The target is GTP cyclohydrolase from Falsibacillus.

Target sequence: MLIVDLDFKHPNQEMEQIHEQHLKFLKKYYENKTFMTSGPKLSANGGIIVAGNISRARLEEILKEDPYYQNGFMEFRIIEFSSTLVSSDIGVFFQEEIV

Starting minibinder: MRRRSAAERRERERNRRRSERLLELVLRNARRRKKGGIREEGEALIRLMLSAVREGKFEDAEARYREAKEFFAENDPQLFFFLMQAWSQFKRAQ

Backbone model:
Amino acid sequence: MLIVDLDFKHPNQEMEQIHEQHLKFLKKYYENKTFMTSGPKLSANGGIIVAGNISRARLEEILKEDPYYQNGFMEFRIIEFSSTLVSSDIGVFFQEEIV
Amino acid sequence: MRRRSAAERRERERNRRRSERLLELVLRNARRRKKGGIREEGEALIRLMLSAVREGKFEDAEARYREAKEFFAENDPQLFFFLMQAWSQFKRAQ
Repeated sequence: MLIVDLDFKHPNQEMEQIHEQHLKFLKKYYENKTFMTSGPKLSANGGIIVAGNISRARLEEILKEDPYYQNGFMEFRIIEFSSTLVSSDIGVFFQEEIV
Repeated sequence: MRRRSAAERRERERNRRRSERLLELVLRNARRRKKGGIREEGEALIRLMLSAVREGKFEDAEARYREAKEFFAENDPQLFFFLMQAWSQFKRAQ
């Protein structure tokens, strides 16, 4: 499992002009199930993406496709972890993802 | 004239609820600012926008967004980003 910890740098109105391109980027990787969920941090600048079934190196390449990254509005770090304990209700996200 | 399926109606409702949650996040974080003038004006702007979004009043919400955008872009760029995301979700809910 991979956790992406995002920080948004120097937000301004130019980000608004490219936001639709950013949404198209996200849609692509939700549709192929690389991204499982994402959202803003509640008490800090930035956001989180949860990604699965992908190498760290490939995920780094993918994140650099983001228009926010390419225009200098975003930086990220990746945390890898092994999902050794899971709730029975969410096990499908960690072991079987056929689609 | 256009008919929308049940699935399309559910997606628009999810987008509207995401906009509301993002505005509530902005409001909660604005309340925590220690500069009283920024806190008070920021809260007022977001409450007006949130009310318009909840009532589905697109032109009112857009006018409130433009006022709030100018304020937060100048005074709190971190909250500006969440405000912009909230507006994007409301537009998608239309």

Every structure here, and every gain, loss or tie, was computed rather than measured.

## Valine at 78

The first variant, Gln78→Val, ranked worse than the starting design, which remained the baseline. Gln78, on binder helix 4, had rested against the target's Asn45. With valine, the binder could not be placed reliably on the target. A short, branched side chain may lack the necessary reach, but there were no dependable new contacts to confirm that.

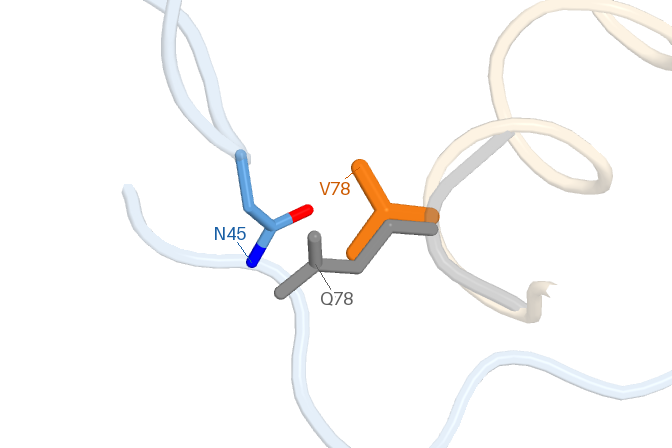
Gln78→Val overlaid on the earlier design's pose near target Asn45, with the old side chain in gray, the new one in orange and the target in blue. The close-ups each come from a single predicted structure, whose polar contacts are dashed; a bond that most other predictions lack is treated as absent in the text.

## Glutamate at 88

Ser88→Glu was predicted to improve binding and became the baseline. On helix 4, the serine had only grazed target His19 and Leu23. The longer glutamate lay against His19, while binder Gln85 also met His19 and binder Phe81 reached target Met74. These gains apparently outweighed the cost of bringing a negative charge near the target's Glu16.

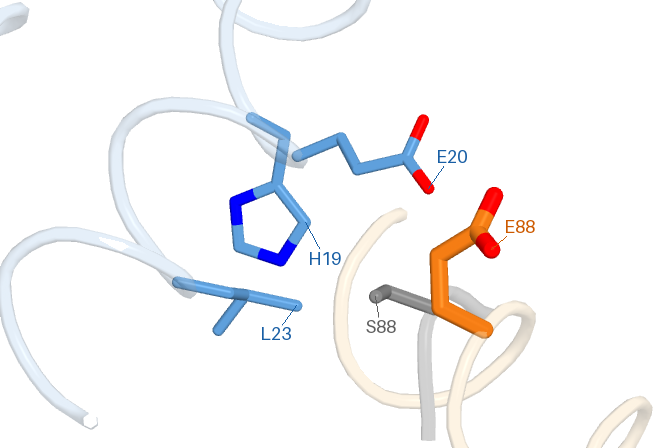
Ser88→Glu beside target His19, Glu20 and Leu23.

## Swaps at 69, 80 and 81

Together, Lys69→Asp, Phe80→Ile and Phe81→Tyr left predicted binding about the same and were not kept. On helix 3, Asp69 hydrogen-bonded to target Gln13, but replaced a salt bridge to target Glu16 with a pairing of like charges. Binder Tyr65 also lost its hydrogen bond to Glu16.

On helix 4, Ile80 retained contact with target Asn12 and Gln13, and Tyr81 formed a hydrogen bond to target His22. Gains and losses may have cancelled out.

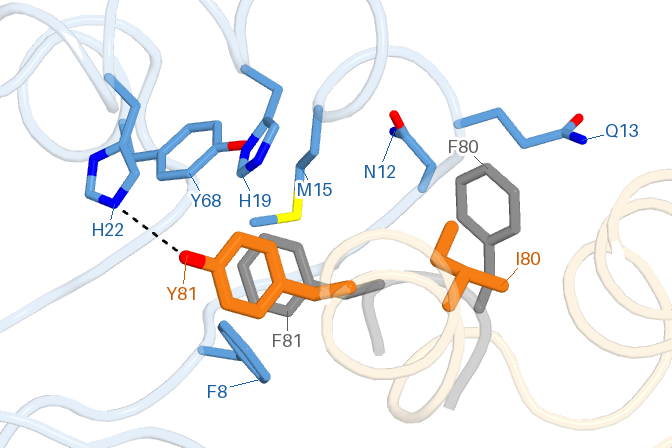
Phe81→Tyr and Phe80→Ile among target Phe8, Asn12, Gln13, Met15, His19, His22 and Tyr68.

## Swaps at 69, 80 and 84

The combination of Lys69→Ser, Phe80→Leu and Met84→Leu was expected to reduce affinity, so the baseline stood. Serine gave up the salt bridge to target Glu16, and Leu80 touched target Gln13 but no longer Asn12. Leu84, on helix 4, kept methionine's target neighbors: Met15, Glu16 and His19. No single swap can be blamed, especially since the previous variant had lost the same salt bridge without a net penalty.

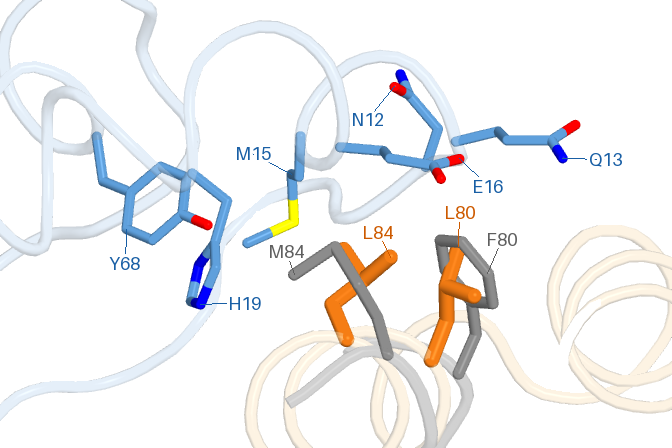
Met84→Leu and Phe80→Leu with target Asn12, Gln13, Met15, Glu16, His19 and Tyr68.

## Swaps at 25, 29 and 77

With Leu25→Arg, Asn29→Asp and Pro77→Lys, the design ranked far worse and was dropped. In the baseline, Leu25 on helix 1 covered target Pro40, Leu42 and Ala44, while nearby Asn29 hydrogen-bonded to the backbone of that Leu42. Pro77, on helix 4, sat against target Pro11.

The variant's placement was too uncertain to read contacts from. All three swaps brought charge to largely nonpolar surfaces, a plausible cause, though their effects cannot be separated.

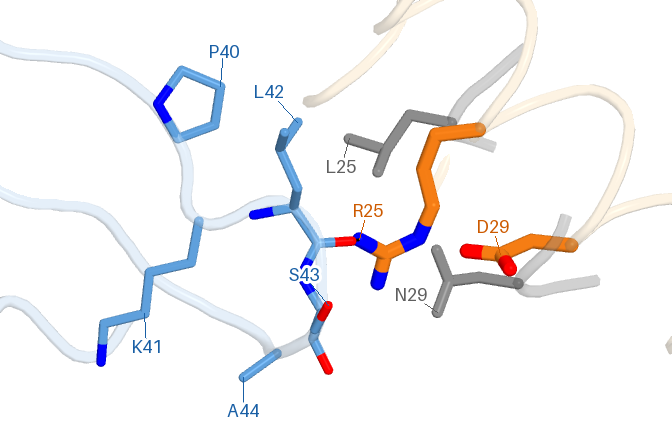
Leu25→Arg and Asn29→Asp alongside target residues Pro40 through Ala44.

## Valine at 81

Phe81→Val made predicted binding far stronger, and this variant became the baseline. The phenylalanine on helix 4 had contacted target Phe8, Met15, Tyr68 and Met74. Valine kept Phe8 and Met15, let go of the others and picked up target Pro11. Next door, binder Phe82 gained target Gly46. A compact side chain may let the helix settle more comfortably against this hydrophobic patch than a bulky ring does.

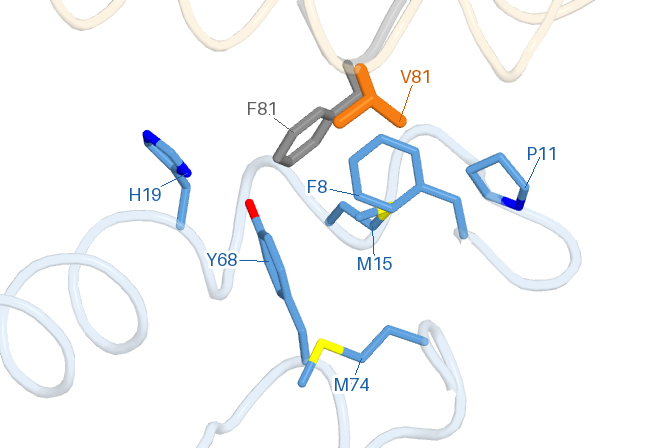
Phe81→Val amid target Phe8, Pro11, Met15, His19, Tyr68 and Met74.

## Alanine at 37

Gly37→Ala ranked far worse and was discarded. The glycine, on helix 2, had no lasting contact with the target, and the variant gave no trustworthy binding arrangement, so contacts do not explain the result. Glycine allows backbone angles and close packing that other residues resist, and the binder's own fold may depend on that here.

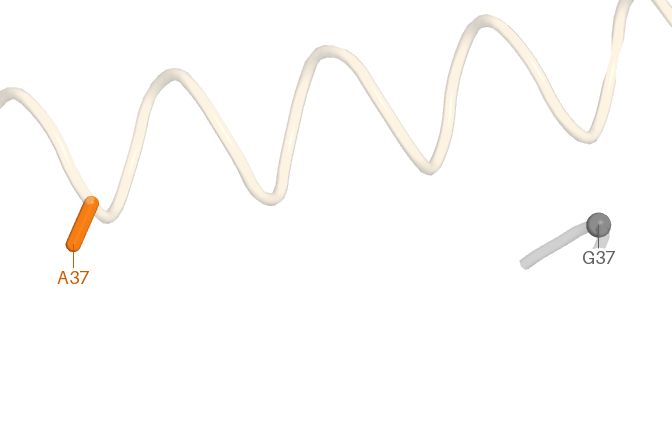
Gly37→Ala overlaid on the earlier design's pose, with no target residue near enough to draw.

## Leucine at 81

Val81→Leu was predicted to impair binding, so valine stayed. Leucine still met target Phe8 and Met15 but lost Pro11. Since phenylalanine had also lacked that contact and ranked below valine, hydrophobicity alone seems insufficient at this position. The site appears to suit valine's short, branched shape.

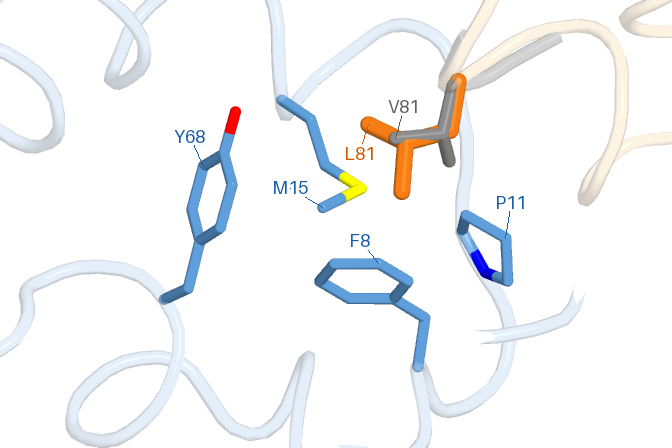
Val81→Leu with target Phe8, Pro11, Met15 and Tyr68.

## Alanine at 64

Arg64→Ala made little difference to predicted binding and was not adopted. Neither side chain at this helix 3 position engaged the target consistently. Hydrogen bonds appeared elsewhere, from binder Glu70 to target Gln13 and from binder Gln78 to the backbone of target Phe8, but brought no net benefit.

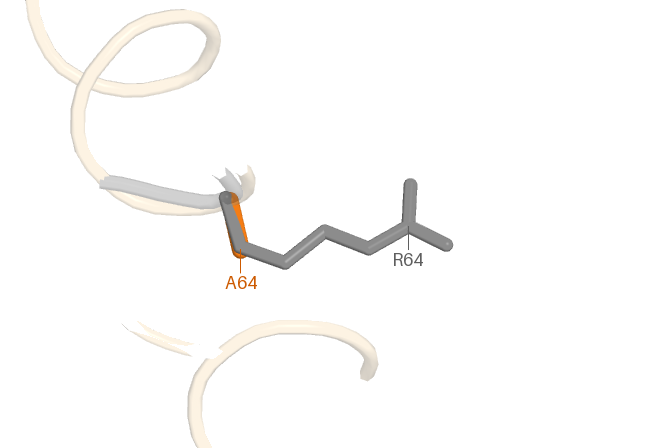
Arg64→Ala, with no target residue within drawing range.

## Phenylalanine at 22

The Leu22→Phe variant ranked about level with the baseline, which was retained. On helix 1, leucine had only brushed target Pro40, and the larger ring made fuller contact with it. Meanwhile, binder Phe82 lost touch with target Gly46, so the swap may simply have traded packing in one place for packing in another.

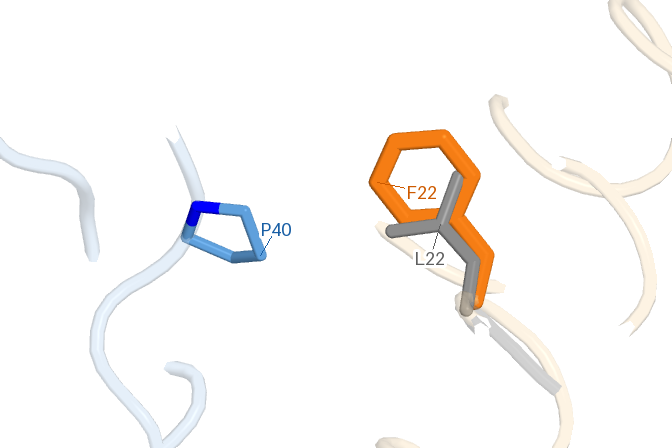
Leu22→Phe next to target Pro40.

## Tryptophan at 77

Pro77→Trp was predicted to destabilize the complex and was set aside. Proline had touched only target Pro11, whereas tryptophan spread along target Phe8, Lys9, His10 and Pro11. Around it, binder Ala73, Gln78 and Phe80 lost their respective contacts with target Gln13, Phe8 and Asn12, although Phe80 gained Pro11. The big ring may have won its wider footprint at the expense of its neighbors' fit.

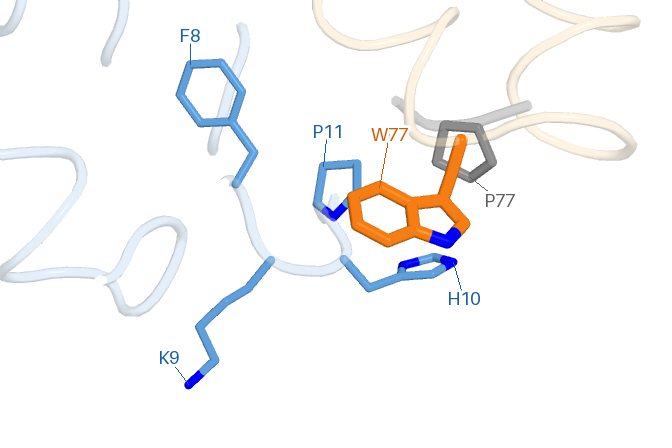
Pro77→Trp along target Phe8, Lys9, His10 and Pro11.

## Lysine at 25

After Leu25→Lys, predicted binding was far weaker, and the baseline kept its leucine. Of the target's Pro40, Leu42 and Ala44, lysine held on to only Leu42. Binder Asn29 also lost Ala44, and binder Phe82 lost target Phe8. Burying a charge is costly, and this patch probably needs a nonpolar partner. That reading also fits the earlier combined variant with arginine here.

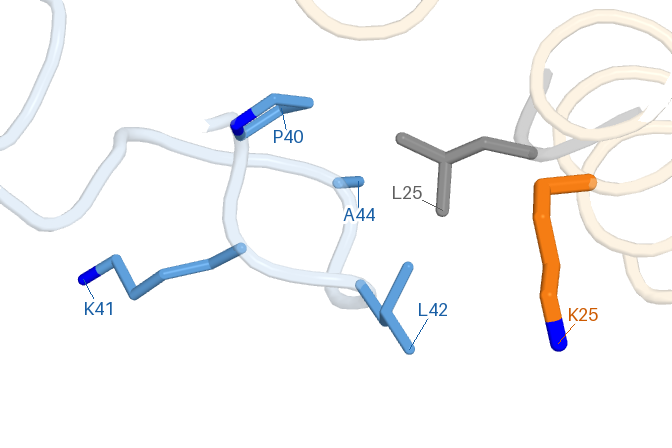
Leu25→Lys facing target Pro40, Lys41, Leu42 and Ala44.

## Leucine at 82

Phe82→Leu left expected affinity essentially unchanged and was not carried forward. The ring on helix 4 had spanned target Phe8, Pro40, Ala44 and Gly46, while leucine reached only Pro40 and Ala44. Those may be the contacts that matter most, or a new hydrogen bond from binder Gln78 to the backbone of target Phe8 may have compensated.

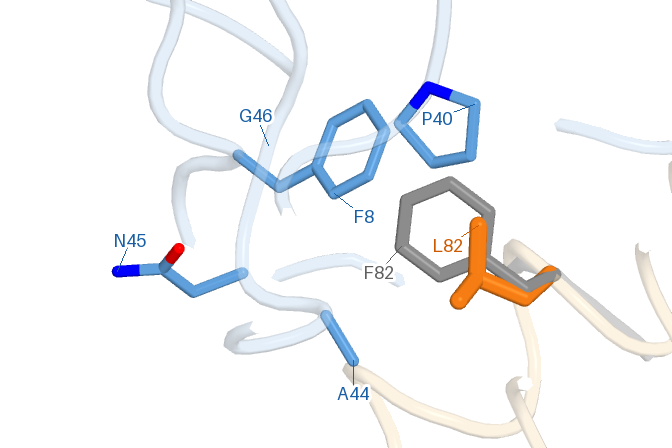
Phe82→Leu with target Phe8, Pro40, Ala44, Asn45 and Gly46.

## Lysine at 65

Tyr65→Lys was expected to reduce affinity sharply, so tyrosine remained. From helix 3, it had both leaned against target Glu16 and hydrogen-bonded to it. Lysine might seem a natural partner for glutamate, yet it formed no persistent target contact. Binder Val81 also lost target Pro11, and binder Phe82 lost target Gly46. The rigid ring and its hydroxyl probably help position the binder in a way that a flexible, charged chain could not.

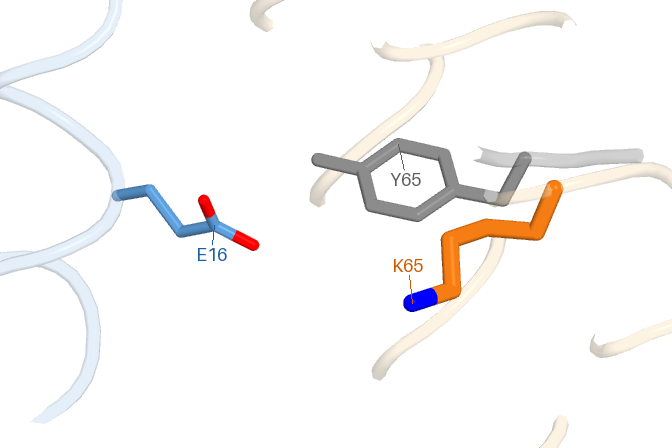
Tyr65→Lys near target Glu16.

## Swaps at 73, 78 and 92

Ala73→Leu, Gln78→Phe and Arg92→Met were jointly predicted to stabilize the complex, and all three entered the baseline. On helix 3, Leu73 added target Asn12 to alanine's contact with Gln13. On helix 4, Phe78 kept glutamine's contacts with target Phe8 and Asn45 and added Pro11. Met92 only skimmed target Leu23, much as arginine had skimmed Glu20 and Leu23.

Fuller coverage of the target loop at Pro11 and Asn12 is a reasonable explanation, but none of these swaps was tested alone.

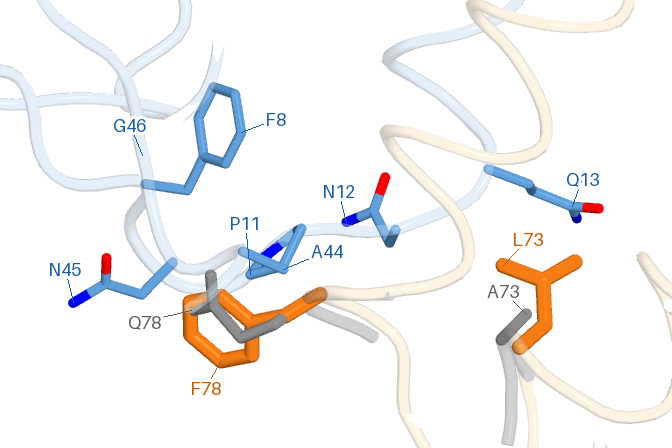
Gln78→Phe and Ala73→Leu with target Phe8, Pro11, Asn12, Gln13, Ala44, Asn45 and Gly46.

## Leucine at 89

Gln89→Leu ranked about the same, leaving the baseline in place. Although this position lies on helix 4, right after binder Glu88, neither glutamine nor leucine made sustained contact with the target. The added hydrophobic surface presumably had nothing there to cover.

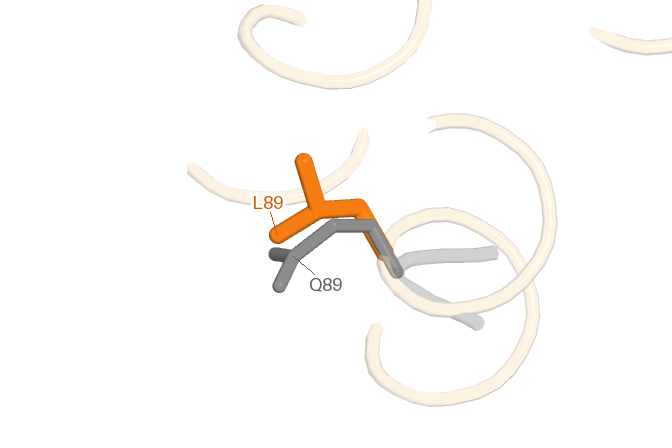
Gln89→Leu, with no target residue close enough to show.

## Lysine at 66

With Arg66→Lys, predicted binding held steady, and the swap was not kept. Both residues are positively charged, and neither had a stable target contact from this spot on helix 3. A conservative change here seems to matter little, even directly beside the sensitive binder residue Tyr65.

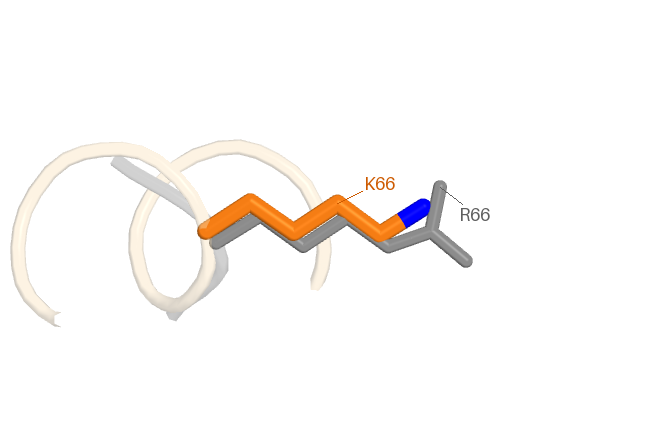
Arg66→Lys, too far from the target for any of its residues to be drawn.

## What this target wants

The best design overall carried Ala73→Leu, Gln78→Phe, Phe81→Val, Ser88→Glu and Arg92→Met. It ranked far better than the start, and its interface was predicted with confidence.

Final sequence: MRRRSAAERRERERNRRRSERLLELVLRNARRRKKGGIREEGEALIRLMLSAVREGKFEDAEARYREAKEFFLENDPFLFVFLMQAWEQFKMAQ

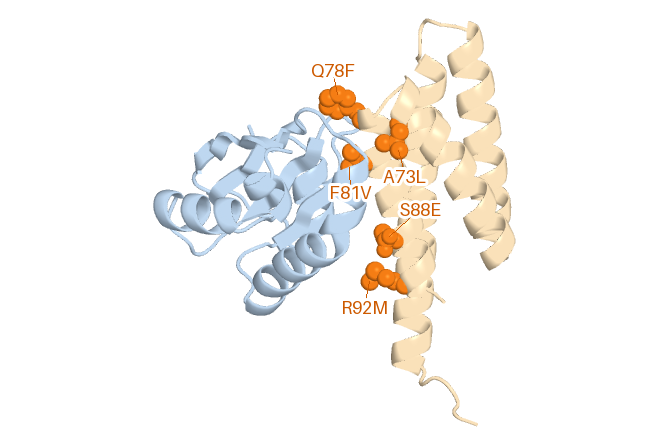
The whole final complex, with the target in pale blue, the binder in pale orange and the side chains that differ from the start as orange spheres.

The predictions favor a closely fitted, mostly hydrophobic face on binder helix 4. The clearest gain came from a compact valine at 81, against target Phe8, Pro11 and Met15. Proline at 77 fared better than tryptophan, while 82 accepted either phenylalanine or leucine against target Pro40 and Ala44. Phenylalanine at 78 and leucine at 73, on helix 3, were favored as part of a group with Met92. Farther along helix 4, Met84, Gln85 and Glu88 met target His19, with glutamate preferred over serine at 88.

On helix 1, the predictions favor nonpolar Leu25 against target Pro40, Leu42 and Ala44, accompanied by Asn29's hydrogen bond to the target backbone. On helix 3, they favor Tyr65 as the partner for target Glu16. The binder's Lys69 salt bridge and Phe80 packing also survived, though neither was tested in isolation.

The changes to avoid, by these predictions, are lysine at 25 or 65, valine at 78, excess bulk at 77 or 81, and alanine in place of Gly37, despite its distance from the target. Swaps at 64, 66 and 89, which had no regular target partners, offered no predicted gain.